# Editing a minibinder against a CYTH domain-containing protein

The target was a CYTH domain-containing protein.

Target sequence: MPRNVEVKARLRALEAARAAAERLGGAGRARGMLQADTFFRVPRGRLKLRRGPDGRGELIFYERPDAAGPKLSCFTITPTDDPDGLEAVLAQALGVLGVVRKERLLYLVGQTRVHLDSVEGLGDFLELEVVLTEEQTVEDGEHVARQLMKELGIREEDLISGAYLDLLLAKGESGS

Starting binder: GFQEAIEELKEKYKDDEEIVQLLKMLANNPDSESIAEDLKYAFYEKYGIKPENLFGNEDDLQPFLQ

Computed backbone of the complex, before any changes:
């Protein structure tokens, strides 16, 4: 049962999108976040260490969908007080598949969380996450998302469906 | 429980519109790791508060501490 509607897009003009998001959600309400996810080589699914703002981390495992089927549903998560040590052990034992580093700005616009992401090695992106009320359908949420896309200057041609790690891996695979 | 802890936080931080909105969103989507992450960051960046230090009882905010 979906509780939100999500849209992800490349941004051509981060500062224009930022200005629009500030007009919609208020200038003093942006929240900057630095996220770093280190992914390790594993035989199935994805294993990542996510570093938090407080120097702690979370080791996260989840299954990758084999096709464009249902959304990913289950994460197994354990915290660590020593992310540097855990990373060193796992990097030595398994190898590092890739690292996703991003700076994320959050704007709250009504029922929508708007993320503006600057992703190291990939460029700038936008995510909209429309949080549905109990009375709203997915179609209602899609309408909200499309109106915000217009106000934020997001074109249909800019929409993407891939995870940042997948985009980074594809970039390196093409002979970078 | 979780919903009671959310209501206590909403009252404690009632003058902080951002925190209250995120708490309302989390209450509506208790399993959302994305909302929980936004909320953890907001508390840490705004108040220097780690999730485990918001309460004496970690069981009330298990999704928040995942």
């Amino acid at each position: 049962m979906p509780r939100n509607v999500e849209v992800k897009a490349r941004l051509r003009a981060l500062e224009a999108a930022r200005a629009a998001a500030e007009r919609l959600g208020g200038a003093g309400r942006a929240r900057g976040m630095l996220q770093a996810d280190t992914f390790f080589r594993v035989p199935r699914g994805r294993l990542k260490l996510r570093r938090g703002p407080d120097g702690r981390g979370e080791l996260i495992f989840y299954e990758r969908p084999d096709a464009a089927g249902p959304k990913l549903s289950c994460f197994t998560i354990t915290p660590t007080d020593d992310p540097d040590g855990l990373e060193a052990v796992l990097a030595q034992a398994l190898g590092v598949l890739g690292v996703v580093r991003k700076e994320r700005l959050l704007y709250l616009v009504g029922q929508t969380r708007v993320h503006l992401d600057s992703v190291e090695g990939l460029g700038d992106f936008l995510e909209l996450e429309v949080v549905l009320t109990e009375e709203q359908t997915v179609e209602d949420g899609e309408h909200v998302a499309r109106q915000l896309m217009k106000e934020l200057g997001i074109r249909e041609e800019d929409l993407i469906s891939g995870a940042y790690l997948d985009l980074l891996l594809a970039k390196g695979e093409s002979g970078s | 429980g979780f919903q009671e802890a959310i209501e206590e936080l909403k009252e404690k931080y009632k003058d902080d519109e951002e925190i209250v909105q995120l708490l309302k969103m989390l209450a509506n989507n208790p399993d959302s790791e994305s909302i929980a992450e936004d909320l953890k960051y907001a508390f840490y960046e705004k108040y220097g508060i780690k999730p485990e230090n918001l309460f004496g009882n970690e069981d009330d905010l298990q999704p928040f501490l995942q």

All structures and binding effects described here were predicted by computation, and none was measured experimentally.

## Round 1: E to D at position 17

Changing E to D at position 17, in helix 2, left predicted binding about the same. The shorter side chain lost the salt bridge to target R29, suggesting that this pairing mattered little. The starting design was retained.

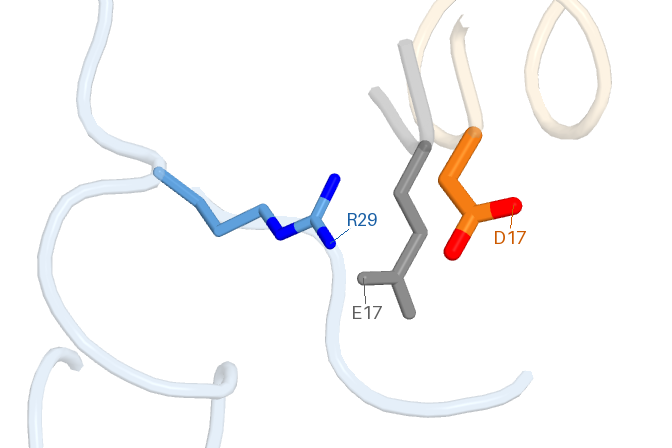
E to D at position 17 near target R29, with the old side chain gray, the new one orange and target residues blue. Here and below, any dashes link polar atoms that lie close in one sampled model; the text follows the consensus of the predictions, so the two can differ.

## Round 2: E to F at position 18, E to Q at position 45

E to F at position 18 and E to Q at position 45 gave a predicted gain, and both were kept. On helix 2, F18 traded a salt bridge with target R31 for packing against R31 and L106, while still touching L108. On helix 3, Q45 hydrogen-bonded to the target's G32 backbone, where the glutamate had rested against R31. An aromatic ring plausibly suited the leucine patch, though neither edit was tested alone.

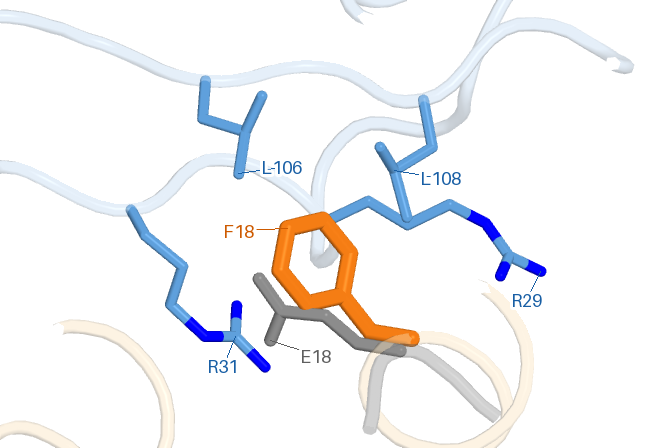
E to F at position 18, with target R29, R31, L106 and L108.

## Round 3: L to K at position 22

Predicted affinity fell sharply with L to K at position 22, which was discarded. This helix 2 leucine had lain against target L106 and L108, and the variant could not be placed reliably. Burying a charge against those leucines was probably too costly.

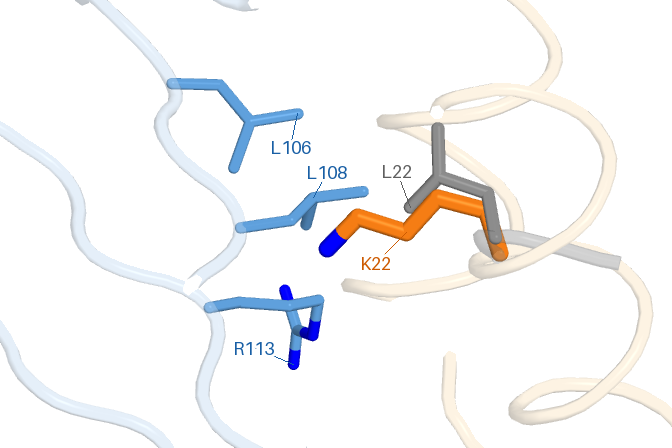
L to K at position 22, overlaid on the earlier pose beside target L106, L108 and R113.

## Round 4: N to P at position 53

N to P at position 53 was predicted to boost binding and was carried forward. The loop asparagine had no stable partner, whereas proline settled against target I77 and P79, perhaps also stiffening the loop. Binder P51 additionally reached target D54.

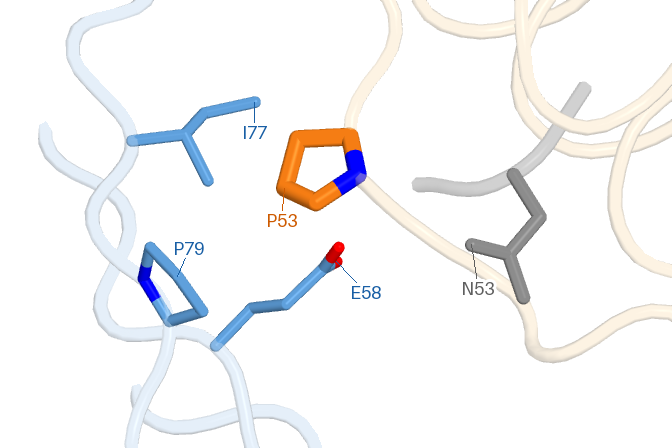
N to P at position 53 near target I77 and P79, with the old binder overlaid on the new pose.

## Round 5: F to L at position 18, E to Y at position 37, E to S at position 52

Together, F to L at position 18, E to Y at position 37 and E to S at position 52 produced a predicted loss and were dropped. Binder L18 kept target L108 but lost G28, R29, A30 and L106. On helix 3, Y37 exchanged polar bonds with target Q35 and R50 for packing against R50 and E58 and a hydrogen bond to E58. Loop residue S52 lost the salt bridge to target R56. Any of these could have contributed.

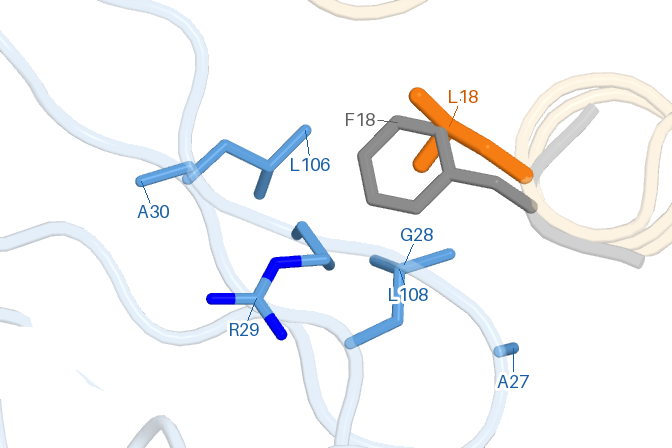
F to L at position 18, with target G28, R29, A30, L106 and L108.

## Round 6: E to T at position 37, F to L at position 55

The variant with E to T at position 37 and F to L at position 55 was superior by the score and became the best design so far. Binder T37 only grazed target Q35 and R50, so the glutamate's bonds there appeared dispensable. In the loop, L55 touched target F75 as well as I77, possibly fitting that hydrophobic surface better than phenylalanine had.

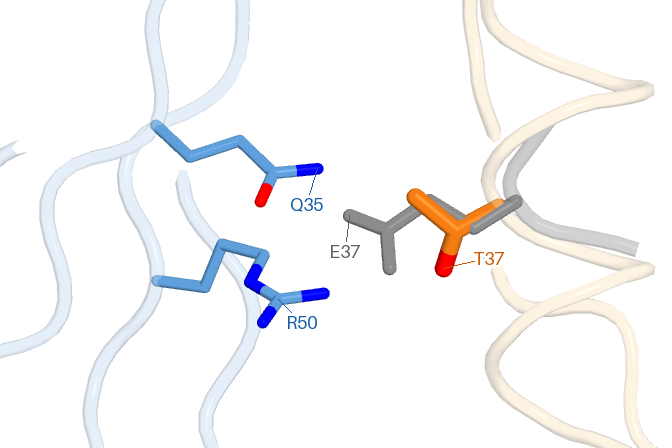
E to T at position 37, with target Q35 and R50.

## Round 7: Y to T at position 41

The predicted effect of Y to T at position 41 was negative, so tyrosine stayed. From helix 3, its ring had spanned target M33 and P53. Threonine touched only M33 and was presumably too short to bridge them.

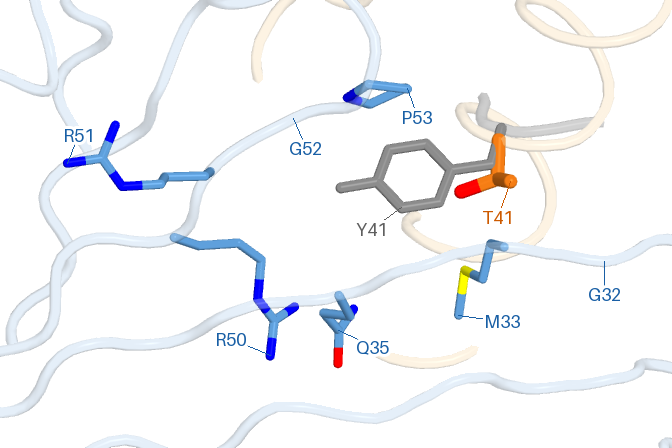
Y to T at position 41, with target M33, Q35 and P53.

## Round 8: K to E at position 24, N to K at position 28, A to S at position 36

K to E at position 24, N to K at position 28 and A to S at position 36 were together neutral by the score and were not adopted. Binder positions 24 and 36 had no lasting target contact before or after. On helix 2, K28 leaned on target V131, which asparagine had only brushed, but binder Q21 lost its hydrogen bond to the target's G110 backbone.

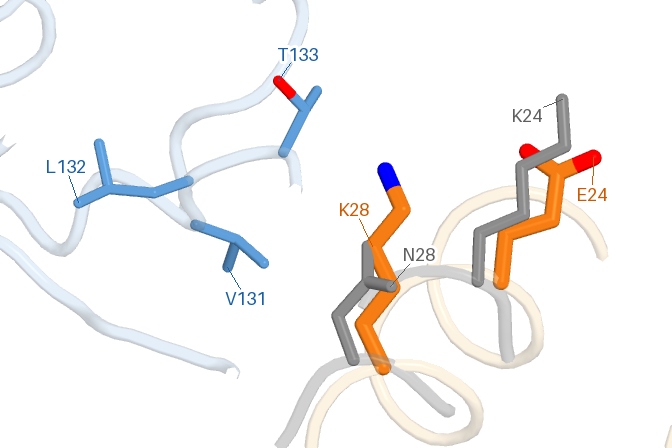
N to K at position 28 and K to E at position 24, with target V131, L132 and T133.

## Round 9: E to Y at position 33

Predicted affinity held about level with E to Y at position 33, in helix 3, and glutamate remained. It had formed a salt bridge with target R50 and touched F75. Tyrosine hydrogen-bonded to target R50 and E58 and lay against P70, L72, F75 and I77. However, binder P53 lost target I77, and binder L55 lost both F75 and I77, so the new contacts may simply have replaced old ones.

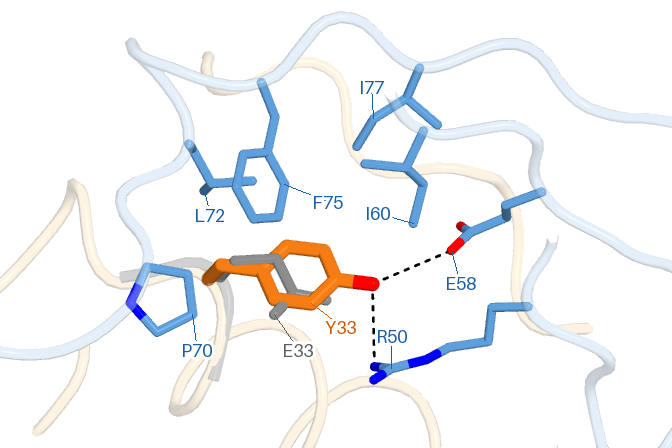
E to Y at position 33, with target R50, E58, P70, L72, F75 and I77.

## Round 10: I to V at position 35, K to H at position 50

Pairing I to V at position 35 with K to H at position 50 was predicted to diminish binding, and neither was kept. On helix 3, the smaller V35 retained target R113 but lost V131. Loop residue H50 eased a like-charge approach to target R56 and hydrogen-bonded to D54. Losses elsewhere, including binder P53 against target P79, may have outweighed that favorable chemistry.

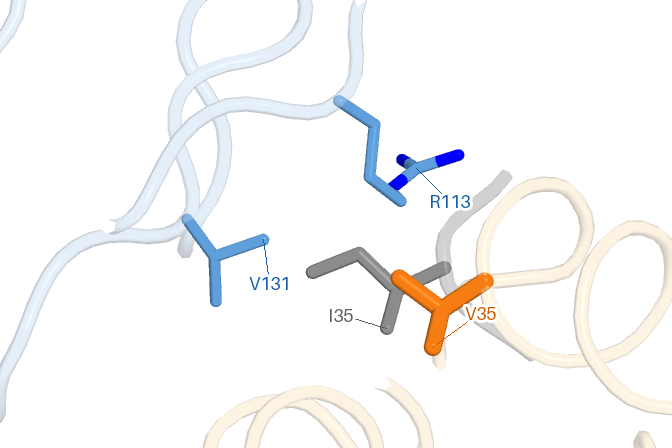
I to V at position 35, with target R113 and V131.

## Round 11: D to V at position 31

D to V at position 31 brought a large predicted loss and was rejected. No dependable binding arrangement emerged. The aspartate had only skimmed target L72 and F75, so its contacts did not explain the result; it may have supported the shape of its own loop.

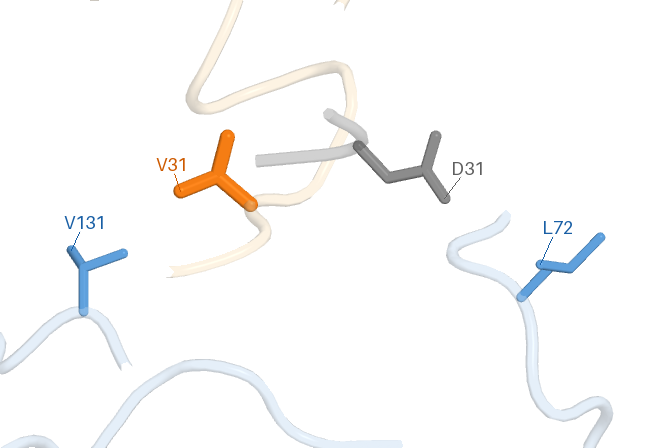
D to V at position 31, overlaid on the earlier pose with target L72 and V131.

## Round 12: Y to L at position 44, Q to R at position 45

With Y to L at position 44 and Q to R at position 45, the design was far inferior by the score and was set aside. Binder Y44 had covered target P53 and D54, whereas leucine scarcely reached that proline. Binder R45 kept the hydrogen bond to the target's G32 backbone but put positive charge beside R31. Lost packing and repulsion were both plausible causes.

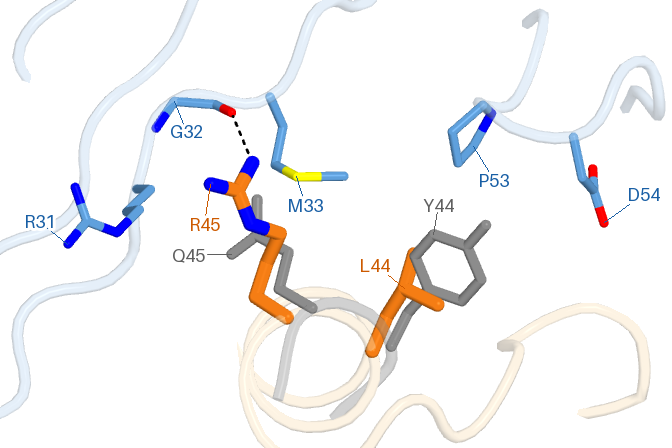
Q to R at position 45 and Y to L at position 44, with target R31, G32, P53 and D54.

## Round 13: E to P at position 17, N to K at position 28, I to L at position 35

Predicted affinity rose with E to P at position 17, N to K at position 28 and I to L at position 35, and all were kept. Neither residue at position 17 engaged the target steadily. Binder K28 touched target V131 and made a backbone hydrogen bond to R3, while binder L35 kept target R113 but lost V131. Since K28 had also appeared in a neutral combination, it could not take sole credit.

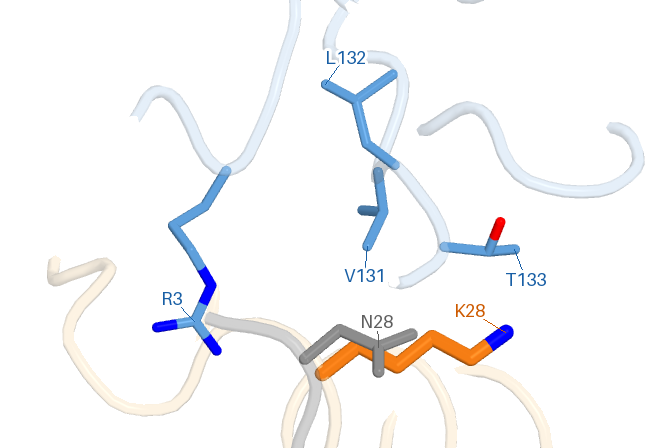
N to K at position 28, with target R3, V131, L132 and T133.

## Round 14: E to T at position 33, K to E at position 50, L to M at position 55

E to T at position 33, K to E at position 50 and L to M at position 55 had a strongly negative predicted effect and were discarded. The binder shifted, its T33 losing target R50 and F75, and its M55 losing F75 and I77. Binder E50 merely exchanged one like-charge neighbor, target R56, for another, D54.

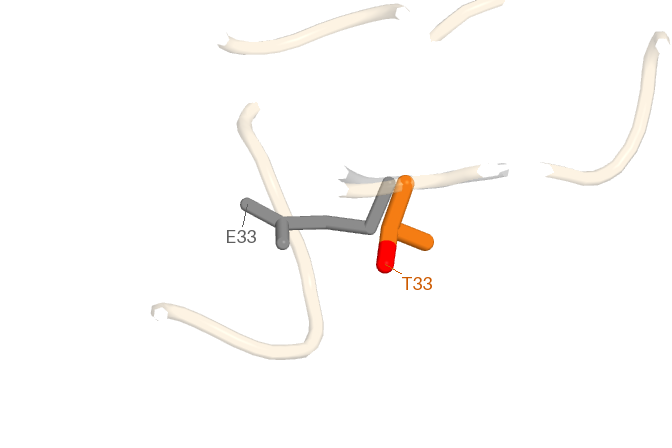
E to T at position 33, with the old binder overlaid on the new pose.

## Round 15: S to T at position 32, K to E at position 50, E to L at position 52

A steep predicted loss followed S to T at position 32, K to E at position 50 and E to L at position 52, so these loop edits were dropped. The variant had no convincing placement. Binder S32 had hardly contacted target R113, but binder E52 had formed a salt bridge with target R56. Removing it may have hurt, as may placing an acid near target D54.

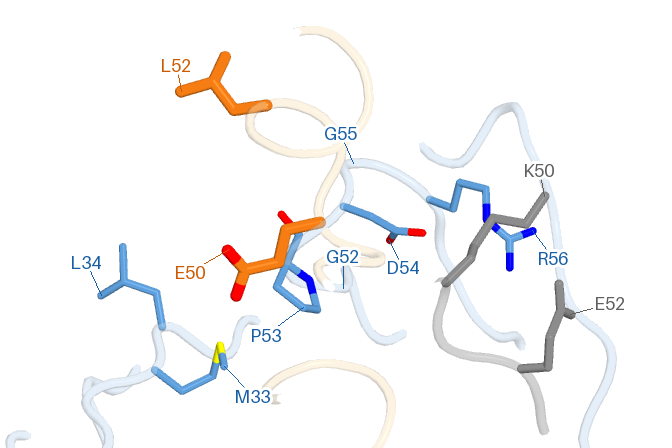
E to L at position 52 and K to E at position 50, overlaid on the earlier pose near target P53, D54 and R56.

## Round 16: D to F at position 31, E to P at position 33

D to F at position 31 with E to P at position 33 was predicted to diminish binding greatly, leaving the best design so far unchanged. Binder F31, like the aspartate, found no stable partner. Binder P33 kept target F75 but lost the R50 salt bridge. That loss, or a disturbed loop leading into helix 3, could have been responsible.

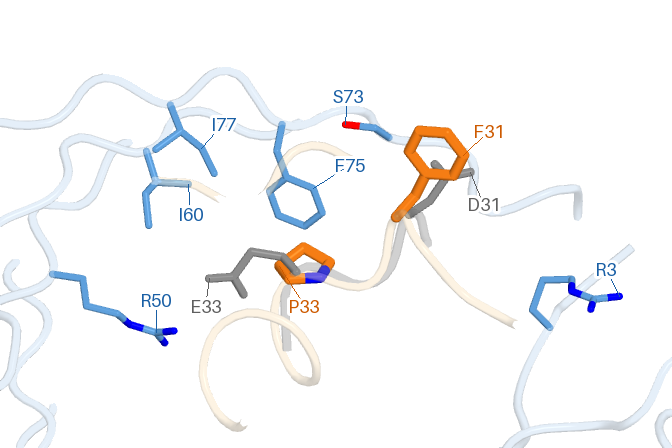
E to P at position 33 and D to F at position 31, with target R3, R50, F75 and I77.

## The resulting design

The overall best came from round 13 and was far superior to the start by the score. It combined the edits of rounds 2, 4, 6 and 13.

Final binder: GFQEAIEELKEKYKDDPFIVQLLKMLAKNPDSESLATDLKYAFYQKYGIKPEPLLGNEDDLQPFLQ

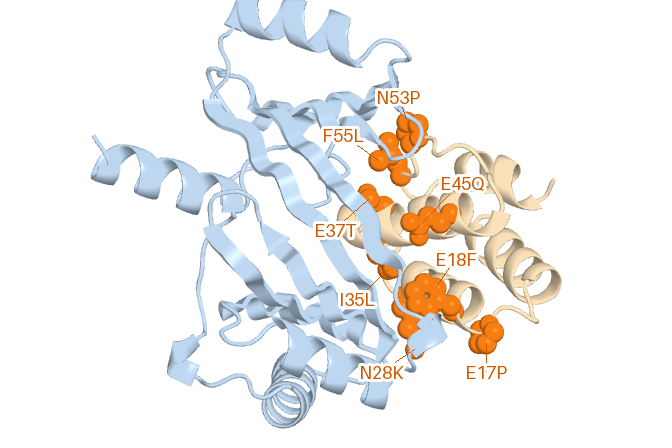
The final complex, with the target pale blue, the binder pale orange and side chains that differ from the start as orange spheres.

## What this target wants from a binder

On helix 2, the predictions favored hydrophobic F18, L22 and M25 over the target's L106 and L108 patch. On helix 3, they favored aromatic Y41 and Y44 around target P53, with neutral Q45 bonding to the target backbone. In the following loop, compact nonpolar P53 and L55 covered target F75, I77 and P79. Salt bridges joined binder E33, D38, K40 and E52 to target R50, R113, E58 and R56, respectively. Tyrosine was tolerated at position 33, and binder M25, D38 and K40 were never varied.

Single edits argued against lysine at binder position 22, a short side chain at 41 and valine in place of D31, despite that aspartate's minimal contact. Less directly, the predictions for combined edits disfavored leucine at 44, arginine at 45, glutamate at 50, threonine or proline at 33, and removing the acid at 52.